Student: What is the target here, and what does the binder start from? I have these two sequences.
Target, profilin from cotton (Gossypium), possibly one domain of it: MSWQTYVDEHLMCDIDGTGHHLTAAAIIGHDGSVWAQSSKFPQLKGNETTDIMKDFDQPGHLAPTGLHIEGVKYMVIQGEPGAVIRGKKGPGGITIKKTAQALIFGIYEEPVTPGQCNLVVERLGDYLAEQGL
Starting binder, a nanobody: QVQLAESGGGLVQPGGSLRLSCSASGGSEEIIRMGWYRQAPGKQRELVASISRNESGTTNYADSVKGRFTISRDNVEKRVYLEMNNLKPEDTAVYYCNAINEEGFYWGQGTQVTVSS

Backbone model:
């Protein structure tokens, strides 16, 4: 199964029959290289990827400055240290799940809830981790 | 599909060194990253080291091997090496080459590394 198929069919899918979808999604290497992305996924700047990886290594790194995605600031909220970063921006947000070699991104807006985004992103992340990723 | 061939495993005493090699062949898509995982008896497979195939050559290492293991690549061929120095009994495992391309994630057959006195 290609990385693009994971993005298209497992991240951008209809969320559990609700008729709702994430706004954007991607699978990106720890060095910032894009393995696959949805058509509207923002283009991360080099420092943005580095800061994300630093927060995974040193939880709390992003809290003072926020999480920036192509310059757009998200307020960092309760994540899972070393495993999941979660951000909020108005009626939307972002979930970032780390695996051994990849970062899995999901961006949502209402009517998608934070919990739905977390579920979709983290479910794929856990599956890929079980496959050895 | 990508085929991976590992070599260089064996039996070595604590403090010793080994060099693993892996070559990739087949597949129509460009390789994004290559690397090494290992699996000890009763444990899950874990990433040891990986290296990007782009110009930067960005490397990643597990904390347990930093300063002792070095991953490198051939400039022309789809080949990577793992230099393992100051080997410890806890490094005993089957070592698997891996490759990532646009179409997925691939494993070699594995090569046994045993560190024992």
């Amino acid at each position: 199964m290609s990385w693009q198929t994971y993005v298209d069919e497992h991240l951008m899918c209809d969320i559990d029959g609700t008729g709702h979808h994430l706004t954007a999604a991607a699978i990106i290497g720890h060095d910032g290289s894009v393995w696959a992305q949805s058509s509207k996924f923002p283009q991360l700047k080099g420092n943005e990827t580095t800061d994300i990886m630093k927060d995974f290594d040193q939880p709390g790194h992003l809290a003072p400055t926020g999480l920036h995605i192509e310059g757009v600031k998200y307020m960092v909220i309760q994540g899972e240290p070393g495993a999941v970063i979660r951000g909020k921006k108005g009626p939307g947000g972002i979930t970032i799940k780390k695996t051994a070699q990849a970062l899995i991104f999901g961006i949502y807006e209402e009517p998608v809830t934070p919990g739905q985004c977390n579920l979709v992103v983290e479910r794929l992340g856990d599956y890929l981790a079980e496959q050895g990723l | 599909q990508v085929q991976l061939a590992e070599s260089g495993g064996g039996l070595v005493q604590p403090g010793g060194s080994l060099r693993l090699s892996c070559s990739a062949s087949g597949g129509s898509e460009e390789i994004i990253r290559m690397g090494w995982y290992r699996q000890a008896p009763g444990k899950q497979r874990e990433l040891v080291a990986s290296i990007s195939r782009n110009e930067s050559g960005t490397t990643n290492y597990a904390d347990s091997v930093k300063g002792r293991f070095t991953i490198s690549r051939d400039n022309v061929e789809k080949r990577v090496y793992l230099e393992m120095n100051n080997l410890k009994p806890e490094d005993t495992a089957v070592y698997y080459c891996n490759a990532i391309n646009e179409e997925g994630f691939y494993w070699g057959q594995g090569t046994q590394v045993t560190v024992s006195s």

Tutor: Profilin is a small protein best known for binding actin. Every structure here is modelled and every verdict on binding is a prediction drawn from that modelled interface; nothing is measured. Numbers simply count along each chain as shown.

Student: What does the site look like?

Tutor: It brings together both ends of the target and some loops between. W3, W35 and L133 offer greasy surface, two of them aromatic. Q101 is polar, D31 carries a negative charge, and G132 exposes backbone. In the starting model, the binder's I100 and F105, both in CDR3, cover much of the greasy part, while its R33 (CDR1) and T58 (CDR2) face the target's D31. Framework residues Y37, L47 and W107 add contacts near the target's Q101 and G132. At each step, a variant replaces the running best only if it is predicted to be better.

Student: Take N98→Y, in CDR3. Should it be labelled gain, loss or neutral for binding?

Tutor: Loss, and a large one by prediction. The binder's N98 only grazes the target's Q101, and the model can't place Y98 reliably. A likely reason is size: tyrosine is much bulkier than asparagine. The starting design remains the running best.

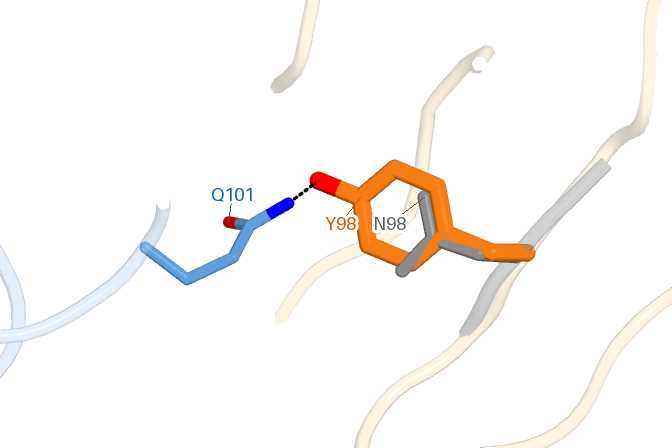
Close-up of N98→Y, with the old side chain in gray, the new one in orange and the target's Q101 in blue. In every panel, a dashed line is a polar contact in that particular model; the text counts only contacts that most of the models share.

Student: Would I100→F + E102→D, both in CDR3, be a step backward for this binder?

Tutor: Yes, predicted binding worsens greatly. The binder's I100 sits against the target's W3, W35 and Q101, while E102 skims S2 and W3. Neither new side chain gets a trustworthy position. Phenylalanine is greasy too, so perhaps its flat, larger shape fits poorly, but the pair can't be separated. The running best stands.

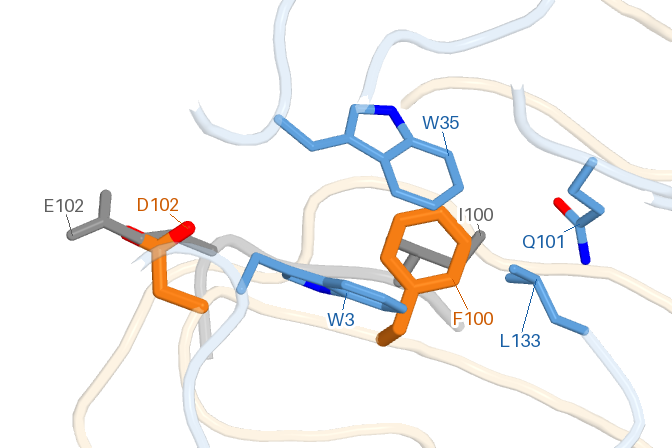
Close-up of I100→F + E102→D beside the target's W3, W35, Q101 and L133.

Student: Is the N54→S variant, changed in CDR2, worse at binding the target than the running best?

Tutor: No, it is predicted to be about equivalent, so it isn't carried forward. The binder's N54 makes only slight contact with the target's D31, and S54 makes none that lasts. I100 also gains contact with the target's L133. Probably little changes because N54 contributes little here.

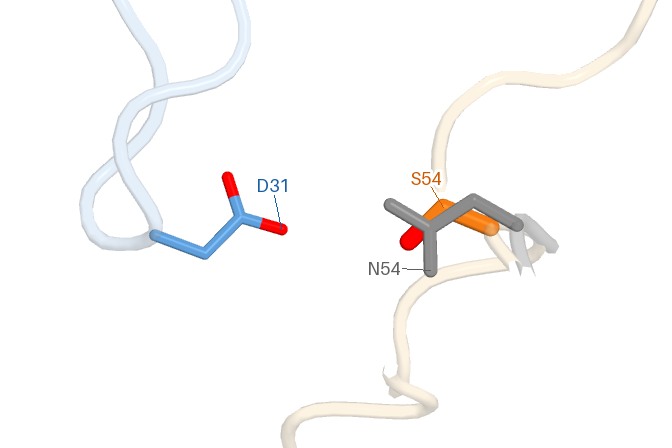
Close-up of N54→S near the target's D31.

Student: How would you label G104→N + F105→Y, neighbours in CDR3: gain, loss or neutral?

Tutor: Loss, a plain one in the predictions. N104's side chain gains a hydrogen bond to the backbone of the target's M1, where G104 had only a light touch. Y105 still rests against the target's W3 and L133, but trades G132 for Q131, and the binder's W107 also leaves G132. Tyrosine's added hydroxyl may suit this greasy patch less well, though either replacement could be responsible. The running best is unchanged.

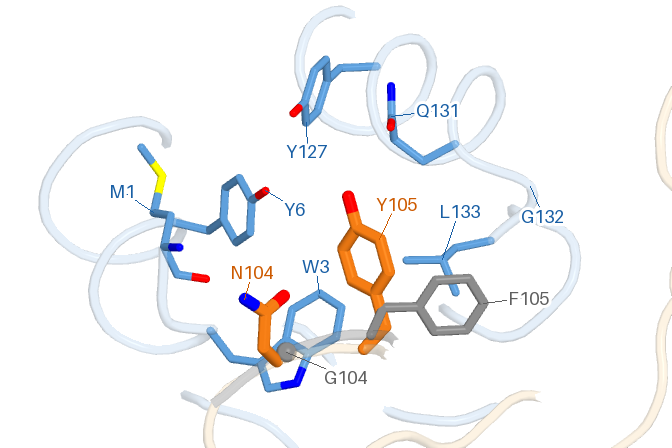
Close-up of G104→N + F105→Y, with the target's M1, W3, Y6, Y127, Q131, G132 and L133.

Student: Would S50→L, in CDR2, be a step backward?

Tutor: Yes, a large one as modelled. L50 presses against the target's Q101, which S50 merely brushes. Meanwhile the binder's L47 loses Q101 and its T58 loses the target's D31. The bigger side chain probably crowds its neighbours out of their contacts. It is not kept.

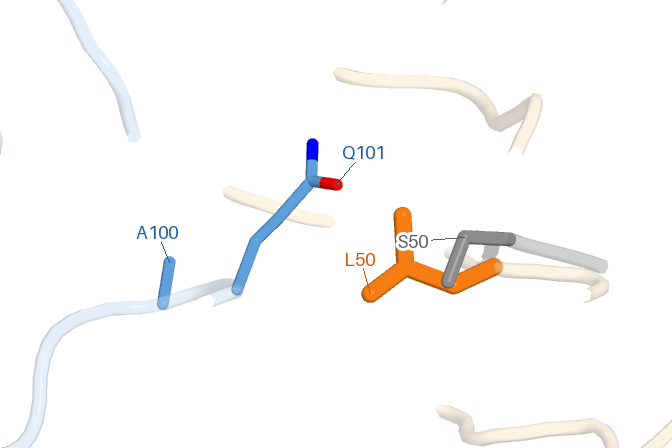
Close-up of S50→L with the target's A100 and Q101.

Student: Is the N101→T + E103→A variant, changed twice in CDR3, worse at binding than the running best?

Tutor: No, the two are predicted to be roughly level, and the running best stays. The binder's residue 101 bonds to the target's W3 through its own backbone, and T101 keeps that bond. A103 still lightly touches the target's M1 and S2, losing only E103's slight contact with W3. A bond made by the backbone probably makes the side chain at 101 less critical.

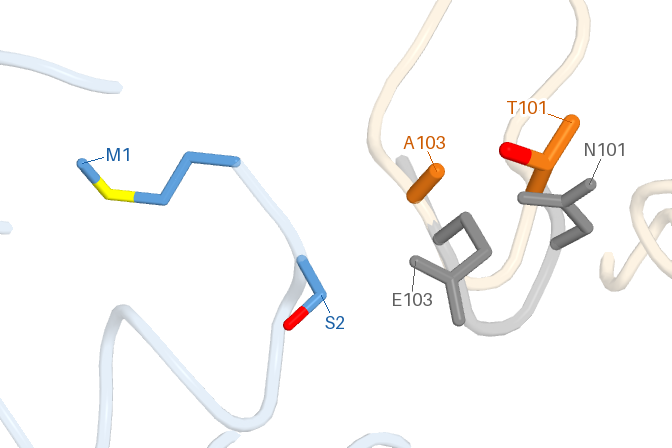
Close-up of N101→T + E103→A near the target's M1 and S2.

Student: S50→V + E102→W pairs CDR2 with CDR3. Gain, loss or neutral?

Tutor: Loss, by a plain margin in the predictions. W102 finds the target's W35, and the binder's R33, I100 and W107 pick up contacts with Q101, L133 and the backbone of Q131. Yet L47 loses the target's Q101 and T58 loses D31, the same two losses seen with S50→L. Bulk at position 50 may again be the trouble, but E102→W can't be cleared. The running best stands.

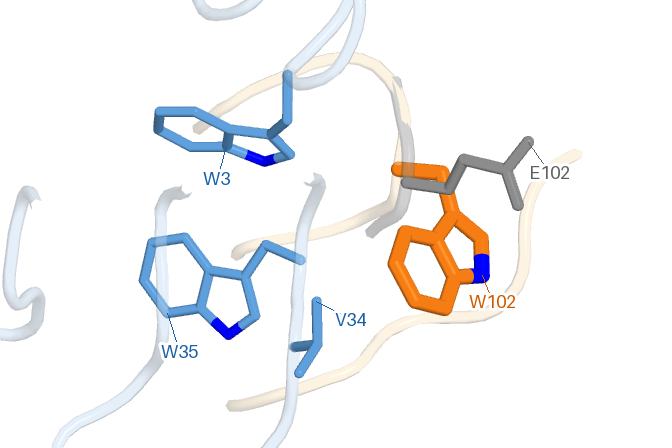
Close-up of E102→W with the target's W3, V34 and W35.

Student: Would I100→E, in CDR3, be a step backward for the binder?

Tutor: Yes, and predicted binding falls sharply. I100 lies against the target's W3, W35 and Q101, whereas E100 has no dependable placement. This replacement stands alone, so the loss belongs to it. A charged side chain probably pays too much to leave water for a largely greasy surface. I100 stays.

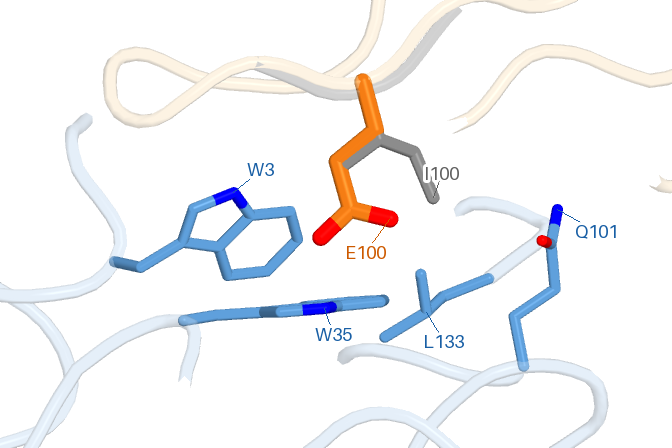
Close-up of I100→E, laid onto the earlier design's pose, with the target's W3, W35, Q101 and L133.

Student: Is the T58→V + N98→V variant, changed in CDR2 and CDR3, worse than the running best?

Tutor: Yes, plainly worse by prediction. V58 still leans on the target's D31, but V98 loses the light contact N98 has with Q101. The binder's L47 also leaves Q101, and W107 leaves the target's G132. Valine can't hydrogen-bond through its side chain, which may suit polar Q101 poorly, though the two replacements aren't separated. Neither is kept.

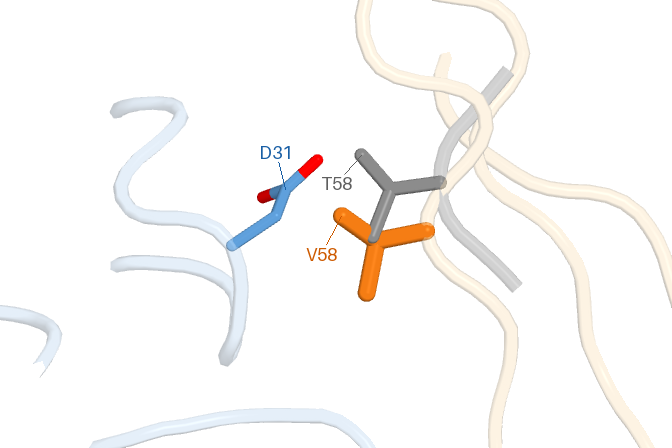
Close-up of T58→V beside the target's D31.

Student: What label fits I32→L + G104→I, in CDR1 and CDR3: gain, loss or neutral?

Tutor: Loss, and a large one in the predictions. The contacts don't explain it: L32 still rests on the target's W35, as I32 does, and I104 touches M1 and W3 as lightly as G104. Which replacement does the harm is unknown. The running best remains.

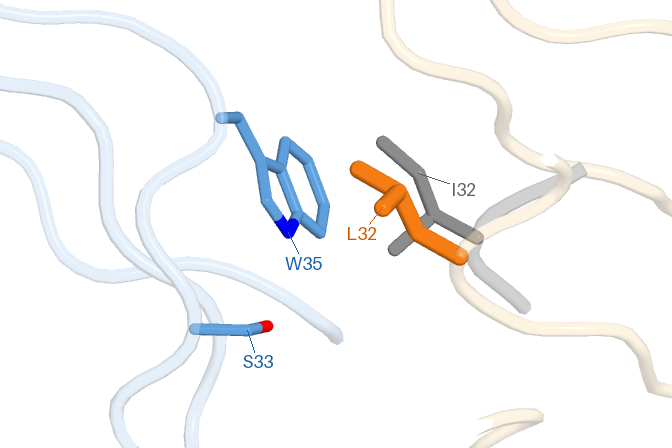
Close-up of I32→L with the target's S33 and W35.

Student: Would S52→R + I100→V, in CDR2 and CDR3, be a step backward?

Tutor: Yes, a large one as predicted. S52 has a slight contact with the target's D31, and arginine's positive charge might seem ideal there, but R52 can't be placed reliably. Nor can V100, in place of an I100 that covers the target's W3, W35 and Q101. Valine is smaller than isoleucine and may fill the space less well, but the blame stays shared. Both are dropped.

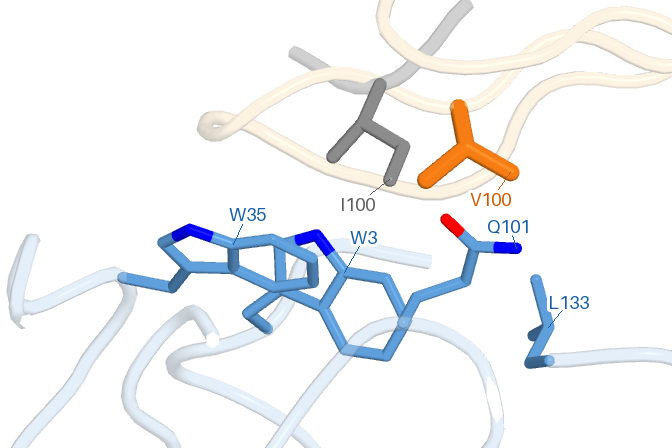
Close-up of I100→V with the target's W3, W35, Q101 and L133.

Student: Is the N101→S + E102→K variant, both in CDR3, worse at binding than the running best?

Tutor: No, it is predicted to be better, by a plain margin, and becomes the running best. S101 keeps the backbone bond to the target's W3. K102 adds a bond between its own backbone and W3's, where E102 only skims S2 and W3. That extra bond may help, but the pair shares the credit.

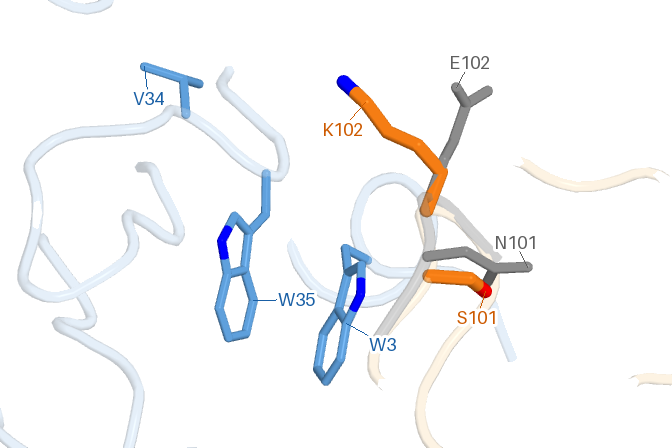
Close-up of N101→S + E102→K with the target's W3, V34 and W35.

Student: With S101 and K102 in place, how would you label T58→L + K102→R?

Tutor: Loss, plainly so in the predictions. R102's side chain bonds to the backbone of the target's V34, but K102's backbone bond with W3 goes. L58 has only a faint contact with the target's D31, against which T58 rests firmly. The new bond probably doesn't repay those losses, and neither replacement can be singled out. The running best keeps T58 and K102.

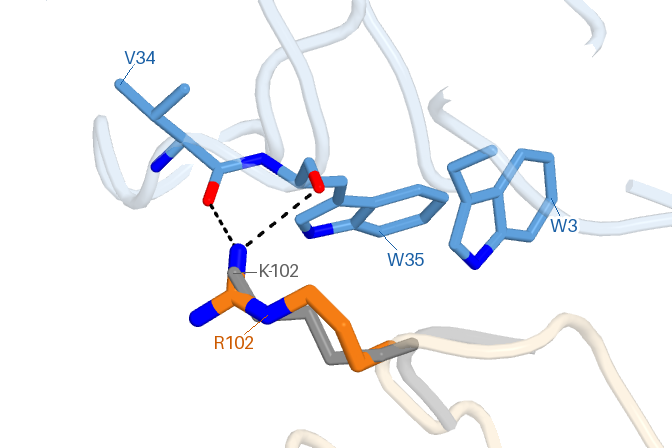
Close-up of K102→R with the target's W3, V34 and W35.

Student: Would N54→S + T58→L, both in CDR2, be a step backward?

Tutor: Yes, predicted binding is plainly worse. The contacts don't show why. Neither N54 nor S54 holds steady contact with the target, L58 stays against the target's D31, and K102 even gains a side-chain bond to V34's backbone. The running best stands.

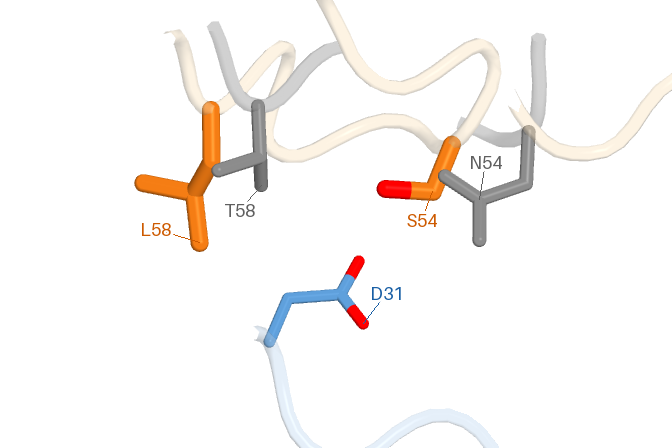
Close-up of N54→S + T58→L near the target's D31.

Student: Is the S50→L + I100→W variant, in CDR2 and CDR3, worse than the running best?

Tutor: Yes, far worse by prediction. Neither L50 nor W100 has a reliable position, so I100's hold on the target's W3, W35, Q101 and L133 can't be counted on. Both new side chains are larger than the old, and bulk is the likely problem, though their shares are unknown. I100 and S50 stay.

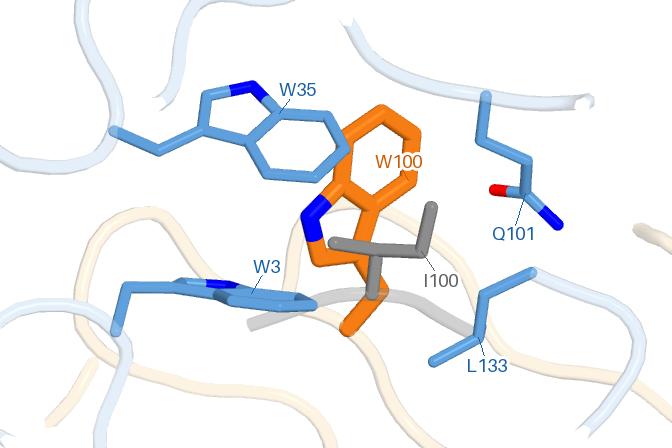
Close-up of I100→W with the target's W3, W35, Q101 and L133.

Student: T58→L + F105→P joins CDR2 and CDR3. Gain, loss or neutral?

Tutor: Gain, a plain one in the predictions, and this is the new running best. P105 gives up the target's Q131 but still rests on W3 and L133. L58 holds its place against the target's D31, and the binder's S52 now hydrogen-bonds to D31. Proline is compact and nonpolar, which may suit the greasy patch. T58→L sits in two losing pairs already, so its share here is unclear.

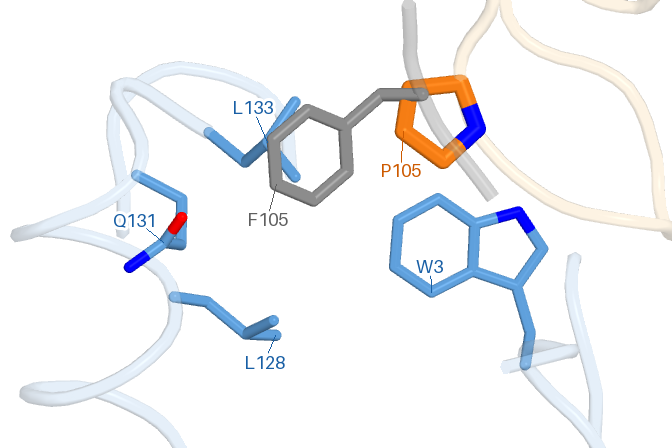
Close-up of F105→P with the target's W3, L128, Q131 and L133.

Student: Would S50→T + K102→R, in CDR2 and CDR3, be a step backward from there?

Tutor: No, more like standing still, as predicted. T50 rests against the target's Q101, which S50 only brushes. R102's side chain bonds to V34's backbone, while K102 has just light contacts with the target's S2, W3, V34 and W35. Both replacements are modest, keeping a small hydroxyl side chain at 50 and a positive charge at 102, which may be why little changes. The running best is kept.

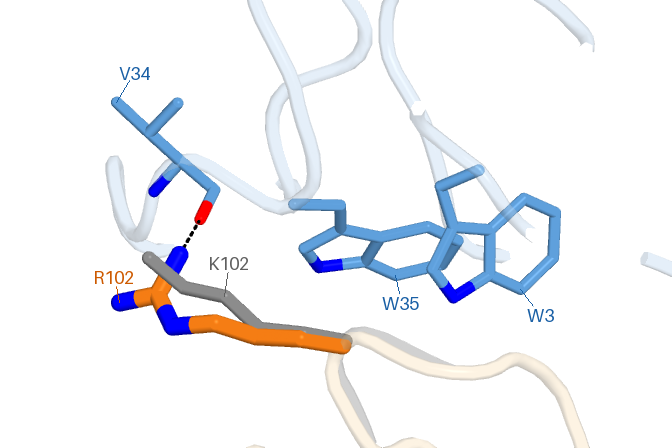
Close-up of K102→R with the target's W3, V34 and W35.

Student: Is the R33→V variant, changed in CDR1, worse at binding the target than the running best?

Tutor: No, it is predicted to be plainly better, and it is carried forward. The contacts alone don't explain this: R33's salt bridge with the target's D31 disappears, V33 only grazes Q101, and the binder's I100 loses Q101. One possibility is that valine avoids the cost of stripping water from a charged arginine.

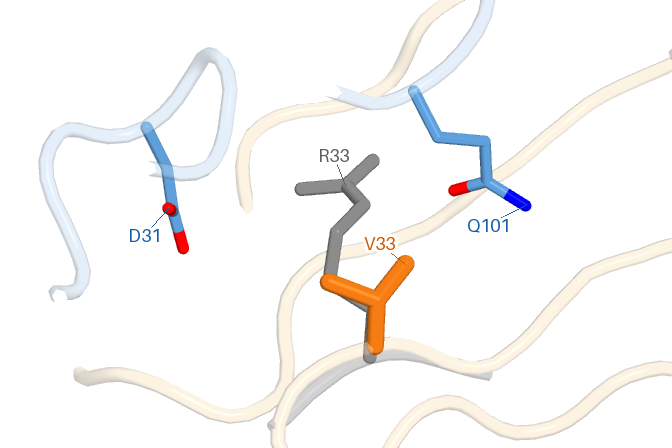
Close-up of R33→V with the target's D31 and Q101.

Student: So which design is the overall best?

Tutor: The R33→V variant, which also carries T58→L, N101→S, E102→K and F105→P. It is predicted to bind far better than the starting design.
Final binder: QVQLAESGGGLVQPGGSLRLSCSASGGSEEIIVMGWYRQAPGKQRELVASISRNESGLTNYADSVKGRFTISRDNVEKRVYLEMNNLKPEDTAVYYCNAISKEGPYWGQGTQVTVSS

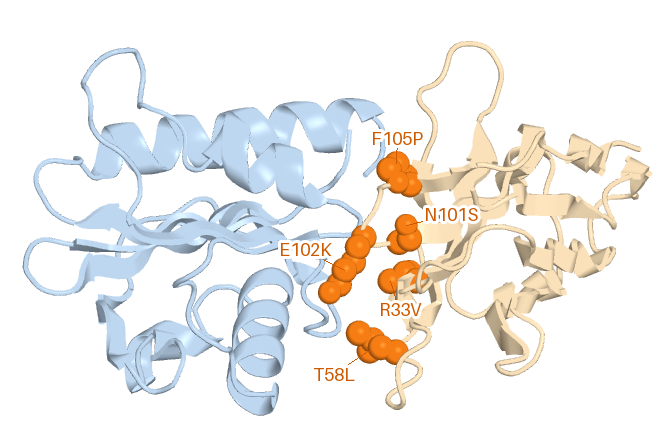
The whole final complex, with the target in pale blue, the binder in pale orange and the side chains that differ from the start as orange spheres.

Student: What does this target want from a binder?

Tutor: Above all, the predictions favor isoleucine at binder position 100, against the target's W3 and W35. Glutamate alone is very costly there, and phenylalanine, valine and tryptophan all appear in heavily losing pairs. Position 105 also faces W3 and L133, and there proline appears in a gain and tyrosine in a loss, both within pairs. I32 covers W35 and is best left alone, since its one tested change, made alongside G104→I, does badly.

Near the target's Q101, keep N98, which hydrogen-bonds to it in the final model; tyrosine there is very costly, and valine belongs to a losing pair. Keep position 50 small: leucine does great harm alone, while threonine is tolerated in a neutral pair. Y37, never varied, bonds to both Q101 and G132's backbone.

Around the target's D31, a salt bridge isn't essential. The final model meets it with hydrogen bonds from S52 and N54 and contact from L58, and valine at 33 is predicted to beat arginine. Leucine at 58 remains uncertain, winning in one pair and losing in two.

At 101, the backbone bond to W3 matters more than the side chain seems to, as serine and threonine both keep it. Lysine at 102 comes in with a gain, though serine at 101 shares the credit. In short, the predictions favor a snug isoleucine on the aromatic patch, small or polar side chains around it, and no added bulk at 50 or 98.